Side-chain changes in a minibinder against the murein endopeptidase MepS

Target, murein DD-endopeptidase MepS/murein LD-carboxypeptidase from Flavobacteriales: MKMRVLNKKIKVKQLSLVLVASLFLVSCGSTKNVSSRKNTGTKTVAKSENLRILESNFDGRVSKSMSDILKDAEKYIGTPYKFGGNTSSGFDCSGFTVKVFQENDYQLPRRSLDQAATGKKIDIKEVKPGDLLFFATAGGSRVSHVGIVHDIGSNGEIKFIHASTSKGVMISSLNDKYWNKAYLHAQRVL

Starting minibinder, 63 residues: DKLYKIYIYAQKIQIYKEKLRIIDILMEQNKGNKKIEEELDYEQYYSDKKIQYYKELIYDLLK

Computed backbone of the complex, before any changes:
């Protein structure tokens, strides 16, 4: 074993801890991270009470291949969330989509950010079951979560199946205030 | 007990938001170093998911 390999691992860990601590003490540092997101909530809280209209006009048939994907996804409902997970013992959000699509002979990139650049961007009014939905769950515009459109109600309500961090694999709605606010865009990969 | 839980979860969210700010700084300082960028991408992803977790818990308590 080379001392340099061991020192490299220790040095990276120590550097990360020291930098976090020192920046914690000098927390007013970066102006490049101007949080214009706070400005979207200026003056009133009335904006927080309003949901965006995220509804689809889709009324067509679901293809057999997409129906099979959705059936496989449904089998995992209740599977717990596991950071980095991609098996039936636990999933993270993009590990869930990878597993389900792989079972149907379609490969997705492992990370939700890379999945968000795959396929064709779809306007929310045109989404259909099987399309991927992407979310910024930590704020801003960075993709950090993904789900699969599960069904579209007669009123256009879009429901999606995903591995939520607190509840595991479940079906949620874009009419839910949390998910409505986090939604970024949709992609069609099949 | 609800209010105390929300307070704790909000504090956790702020810790990870500050970690994300530090990661952004480190990303700029290490631009072009693919190994460090990869480690920072991992830490960013982890922090995003911790924020999501505590936000989901708060949202459930407020329902």
């Amino acid at each position: 074993m080379k001392m340099r390999v061991l020192n490299k691992k220790i040095k990276v860990k120590q550097l990360s801890l020291v930098l976090v601590a020192s920046l914690f003490l000098v927390s007013c540092g970066s102006t490049k991270n101007v949080s214009s997101r706070k400005n979207t909530g200026t003056k009133t809280v009335a904006k927080s009470e309003n949901l965006r209209i995220l509804e689809s006009n889709f009324d067509g048939r679901v293809s057999k291949s997409m129906s099979d994907i959705l059936k496989d996804a449904e089998k995992y409902i209740g599977t717990p969330y596991k950071f980095g997970g991609n098996t039936s013992s636990g999933f993270d959000c993009s590990g869930f989509t990878v597993k389900v699509f792989q079972e149907n002979d379609y490969q997705l990139p492992r990370r939700s950010l890379d999945q968000a650049a795959t396929g064709k961007k779809i306007d929310i009014k045109e989404v259909k079951p099987g399309d991927l939905l992407f979310f910024a769950t930590a704020g801003g515009s960075r993709v950090s979560h993904v789900g699969i459109v599960h069904d579209i109600g007669s009123n256009g309500e879009i429901k999606f199946i995903h591995a939520s961090t607190s509840k595991g694999v479940m079906i949620s709605s874009l009419n839910d205030k949390y998910w409505n606010k986090a939604y970024l865009h949709a992609q069609r990969v099949l | 007990d609800k209010l105390y839980k929300i307070y704790i979860y909000a504090q956790k969210i702020q810790i990870y938001k500050e970690k994300l700010r530090i990661i952004d700084i480190l990303m700029e300082q290490n631009k072009g170093n693919k190994k460090i960028e990869e480690e920072l991408d991992y830490e960013q992803y982890y922090s995003d998911k911790k924020i999501q977790y505590y936000k989901e818990l708060i949202y459930d308590l407020l329902k």

The binder met the target through its second helix. At one end of the site, target F83 lay against binder Y42, Y45, Y46 and K49, with target R111 and R142 offering positive charges. The middle was largely polar, lined by target T137, S144, H145 and S164 to S166, and the far end held target K167, D176 and Y178. All structures and effects on binding described here were computed, not measured. Each mutant was made from and compared with the template, the best design so far, initially the starting sequence.

With I22A, I51L and Q52E, the modelled interface deteriorated. Binder position 22 had no steady contact, L51 still rested on target A138, and E52 kept the glutamine's hydrogen bonds to target T137 and H145 in a shifted pose. The contacts did not explain the loss, although partly burying a charge at 52 may have been costly.

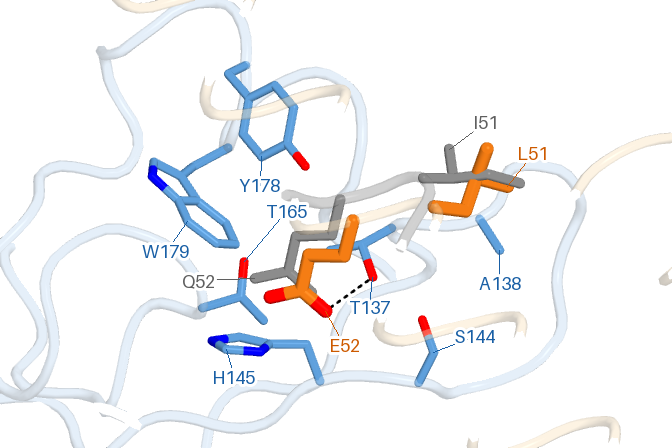
Q52E and I51L near target T137, A138, H145 and T165, with old side chains in gray, new ones in orange and target residues in blue. Here and below, any dashes link polar atoms that lie close in one sampled model; the description keeps to bonds found in a majority of the models.

E18I, Y46E and E56W caused a severe deterioration, and the binder could no longer be placed reliably. In the template, binder E18 only grazed target L23, but Y46 lay on target F83 and E56 was hydrogen-bonded to target S164, T165 and S166. A charge beside the phenyl ring and an indole among those hydroxyls were both plausible causes.

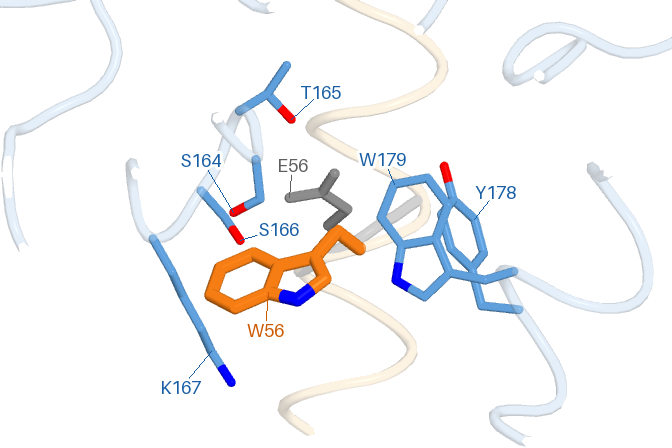
E56W laid onto the template's pose, near target S164, T165 and S166.

The modelled interface also deteriorated sharply with D48T and Q52Y, leaving the pose uncertain. Threonine could not reproduce the salt bridge from binder D48 to target R142, and tyrosine was perhaps too large for the space that binder Q52 occupied among target T137, H145 and T165.

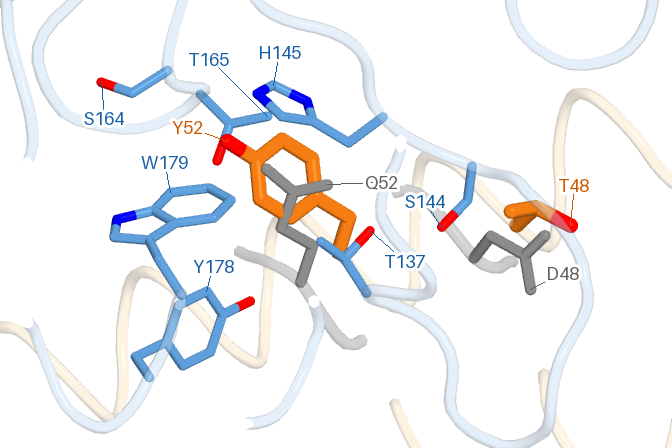
Q52Y and D48T near target T137, S144, H145 and T165.

Pairing I22A with E56A made the modelled interface far worse, with no dependable pose. Binder I22 had no steady partner, whereas E56 had bonded to target hydroxyls and to the backbone of target T165 and S166. Alanine could supply none of these bonds, making E56A the likelier cause, though it was not tested alone.

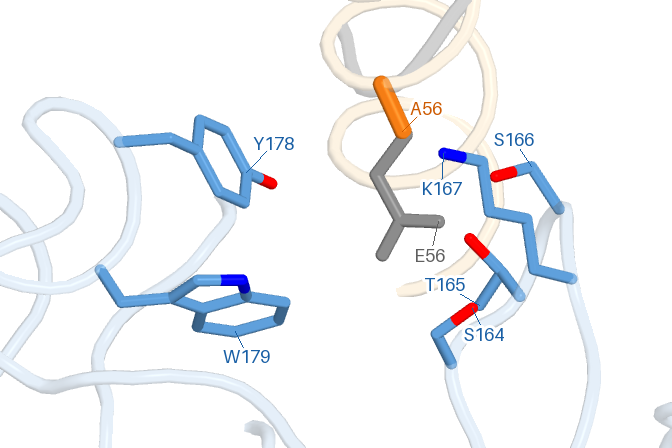
E56A laid onto the template's pose, beside target S164, T165, S166 and Y178.

E18Q, K49H and K63E left the modelled interface essentially unchanged. Binder H49 gave up the lysine's hydrogen bonds to target S144 and H145 but reached target Y81 as well as F83. Binder E63 turned a salt bridge with target D176 into a meeting of like charges, and Q18 stayed peripheral. Gains and losses in the shifted pose may have cancelled, and the template was retained.

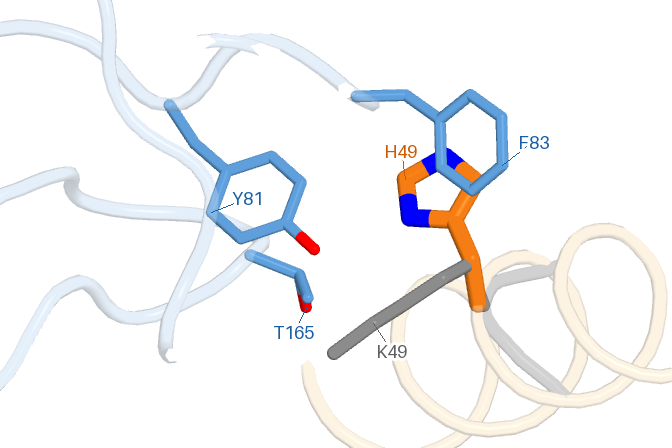
K49H near target Y81, F83 and T165, with the old binder laid onto the new pose.

A large deterioration followed D41E and K49L, and no trustworthy pose emerged. Glutamate kept the charge that had paired binder D41 with target R111, but on a longer arm. Leucine removed the hydrogen bonds of binder K49; since histidine had lost them too without overall harm, leucine's branched, nonpolar side chain may have been the greater difficulty.

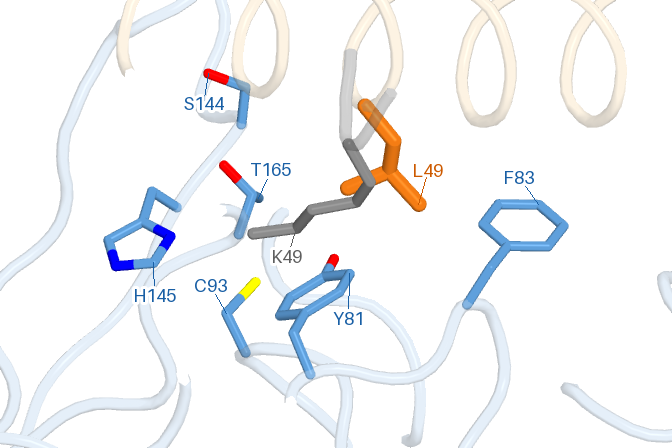
K49L among target Y81, F83, S144 and H145.

In the mutant carrying L20Q, I25Y and Y46V, the modelled interface deteriorated. Binder positions 20 and 25 made little or no contact before or after. The pose moved, and binder V46 only brushed target F83, suggesting that the short side chain could not replace the tyrosine's broad ring.

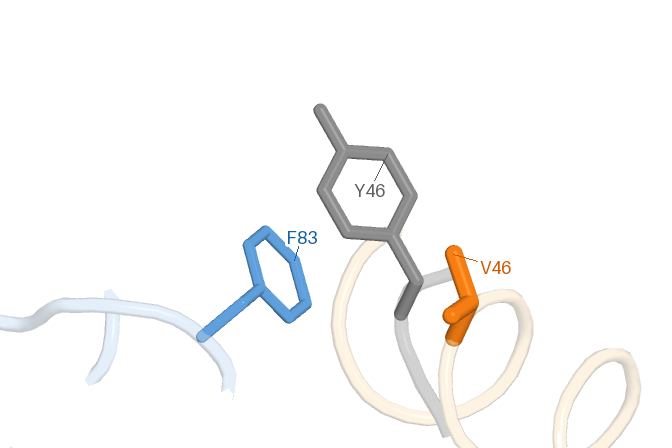
Y46V beside target F83.

Q44E together with Q52N worsened the modelled interface greatly, leaving the binder's placement unresolved. Binder Q44 had leaned on target R142, where an acid would seem chemically reasonable. Asparagine kept the amide at binder position 52 but was a methylene shorter, and may have fallen short of target T137 and H145.

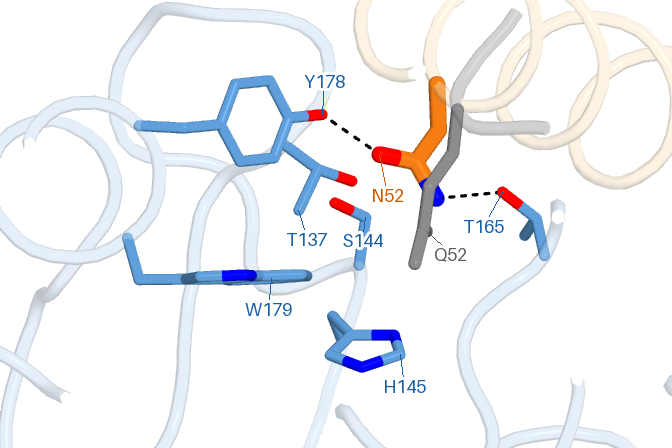
Q52N near target T137, H145 and T165.

With D24E, I51E and D60N, the modelled interface deteriorated severely and lacked a reliable pose. Binder D24 had no steady contact, but I51 had covered the methyl group of target A138, and D60 had formed a salt bridge with target K167. Charging the former contact or neutralizing the latter could each have contributed.

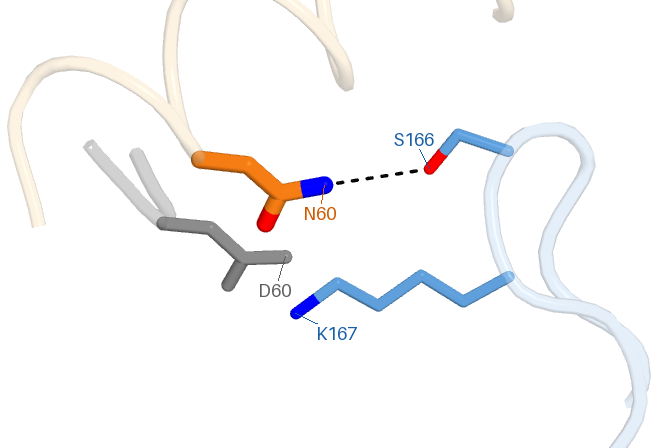
D60N beside target S166 and K167.

K35Q, D48E and Y54L produced a steep deterioration, with no convincing pose. Of these binder positions, only 48 had steadily engaged the target, at A138, S144 and R142. Glutamate preserved its charge, so the contacts offered no clear explanation, and effects of the other changes on the binder's own fold remained possible.

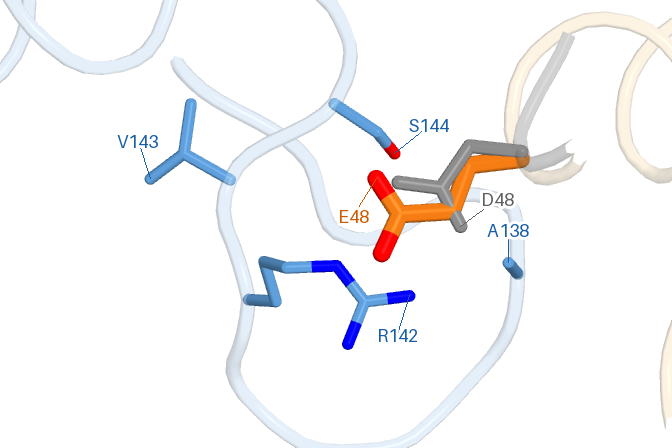
D48E laid onto the template's pose, near target A138, R142 and S144.

The combination of D41L, Y45H and D48L made the modelled interface much poorer, and the pose became indeterminate. The leucines removed the binder acids that had paired with target R111 and R142, probably a substantial cost. Histidine also replaced a tyrosine that had touched target F83 and hydrogen-bonded to target D92.

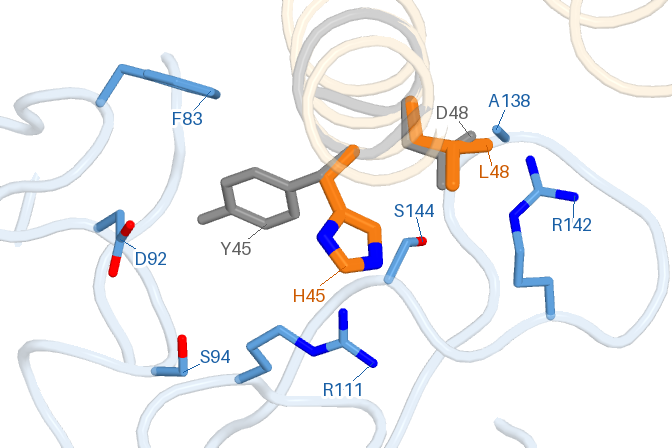
Y45H and D48L laid onto the template's pose, near target F83, D92, R111 and R142.

For Y42L, K49M and E56R, the deterioration was again large and no pose could be trusted. The first two changes altered binder side chains around target F83. The third put a long cation where binder E56 had accepted hydrogen bonds from target S164 to S166, a role that arginine was unlikely to fill.

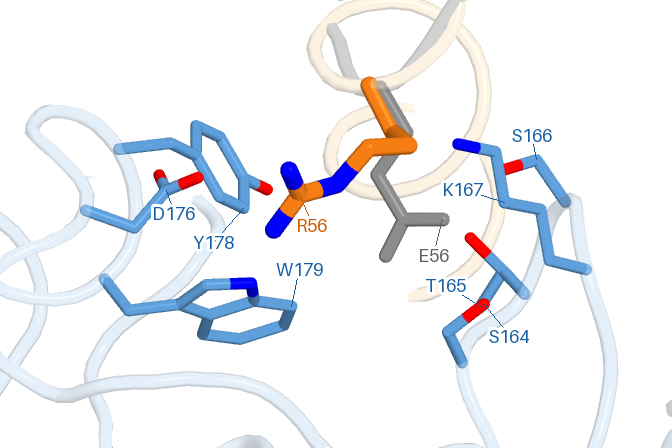
E56R laid onto the template's pose, near target S164, T165, S166 and K167.

With K49H and K55F, the modelled interface improved greatly. Binder H49 exchanged the lysine's hydrogen bonds for a seat against target Y81, F83 and T165, while F55 took over the contact with target Y178. As the pose shifted, binder Y45 reached target R111 and binder E56 reached target W179. Rings probably suited these aromatic surfaces better than flexible lysines did. K49H had earlier appeared in a neutral mutant with different companions, so neither change could take sole credit. Both were carried into the new template.

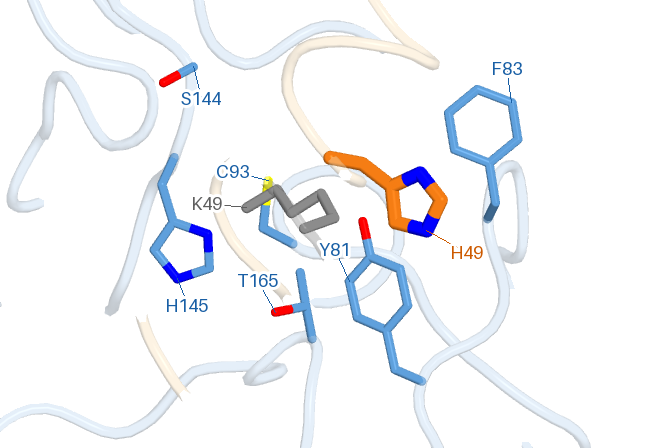
K49H among target Y81, F83, H145 and T165.

Y45R, D48E and Y59F improved the modelled interface further. Binder R45 stayed on target F83 but lost the hydrogen bond to target D92 and sat near the like charge of target R111. Binder E48 kept the salt bridge to target R142, showing that glutamate could fit here, and F59 lay on target K177 and Y178 as the template's tyrosine had. The pose shifted, but the contacts did not account for the gain. This mutant became the template.

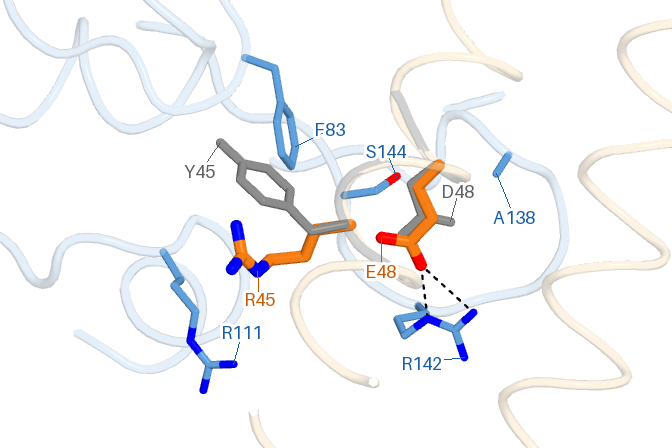
Y45R and D48E near target F83, R111 and R142, with the old binder laid onto the new pose.

After K19Q, Y46R and I51M, the modelled interface deteriorated drastically, with no credible pose. Binder K19 had only skimmed target S16, and methionine kept position 51 nonpolar opposite target A138. Loss of the binder's Y46 ring from target F83 was therefore the most plausible cause, though not an isolated one.

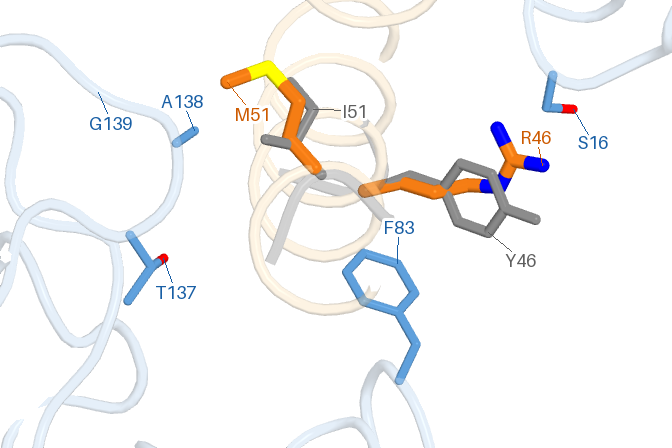
Y46R and I51M laid onto the template's pose, near target F83 and A138.

A10S, E18Q and E39K brought an improvement in the modelled interface. Binder S10 lightly touched target L19 and L23, while positions 18 and 39 remained without steady partners. In the shifted pose, binder Q14 met target L23 and binder F55 met target F24, so the benefit may have come indirectly from a closer fit to that hydrophobic target helix. All three changes entered the template.

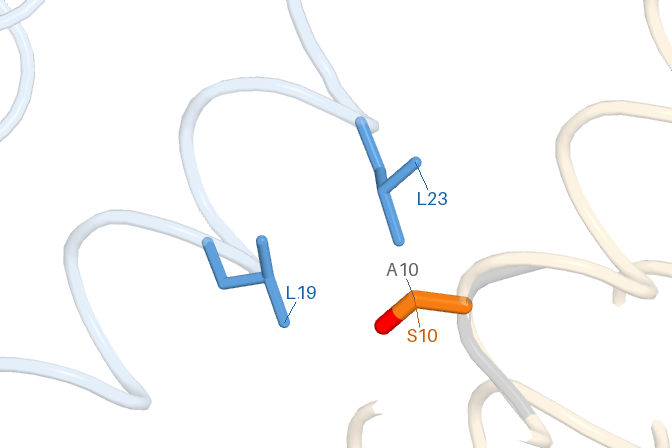
A10S near target L19 and L23, with the old binder laid onto the new pose.

I13M with Y46V led to a severe deterioration and an ill-defined pose. Binder I13 had rested on target L23 and binder Y46 on target F83, so separate nonpolar patches were disturbed at once. The loss exceeded that of the earlier Y46V mutant, perhaps because of I13M or the different template.

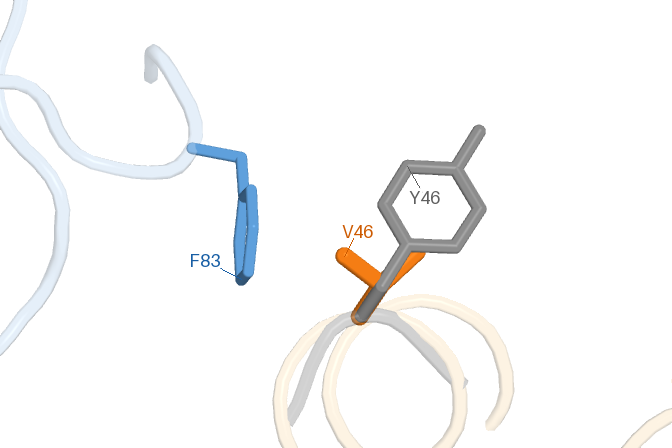
Y46V laid onto the template's pose, beside target F83.

The best design overall carried A10S, E18Q, E39K, Y45R, D48E, K49H, K55F and Y59F. Its interface was confidently predicted and greatly improved over that of the starting design.

Final sequence: DKLYKIYIYSQKIQIYKQKLRIIDILMEQNKGNKKIEEKLDYEQRYSEHKIQYYFELIFDLLK

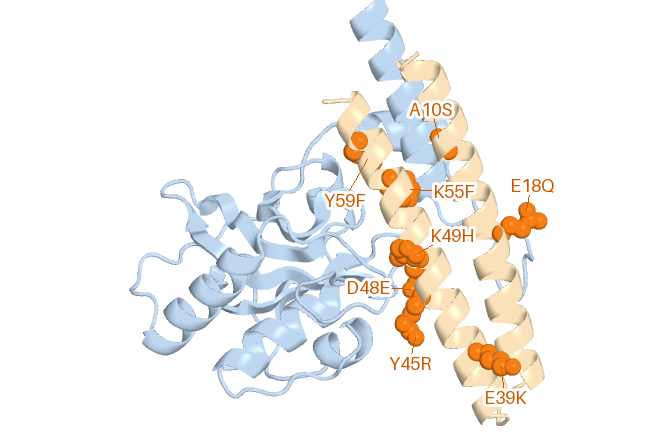
The whole final complex, with the target in pale blue, the binder in pale orange and side chains that differ from the start as orange spheres.

The predictions favored a binder helix with a precise polar centre flanked by rings. At the centre, binder Q52 offered a long neutral amide to target T137 and H145, and binder E56 a carboxylate to target S164 to S166. On one side, binder Y42, Y46 and H49 gathered around target F83, with H49 also on target Y81. On the other, binder F55 and F59 joined target Y178 to target F24, while binder I13 and Q14 covered target L23. Binder I51 provided a nonpolar contact for target A138, and acids at binder positions 41, 48 and 60 matched target R111, R142 and K167, respectively. Position 48 accommodated either acid, and position 45 tyrosine or arginine, in a suitable background.

The predictions disfavored replacing binder Y46, I51, Q52 or E56, putting leucine or methionine at 49, and neutralizing the acids that faced the target's basic residues. Because every mutant combined changes, these preferences were inferences, best supported for the ring at 46, the glutamine at 52 and the glutamate at 56, where every one of several unlike replacements accompanied a poorer modelled interface.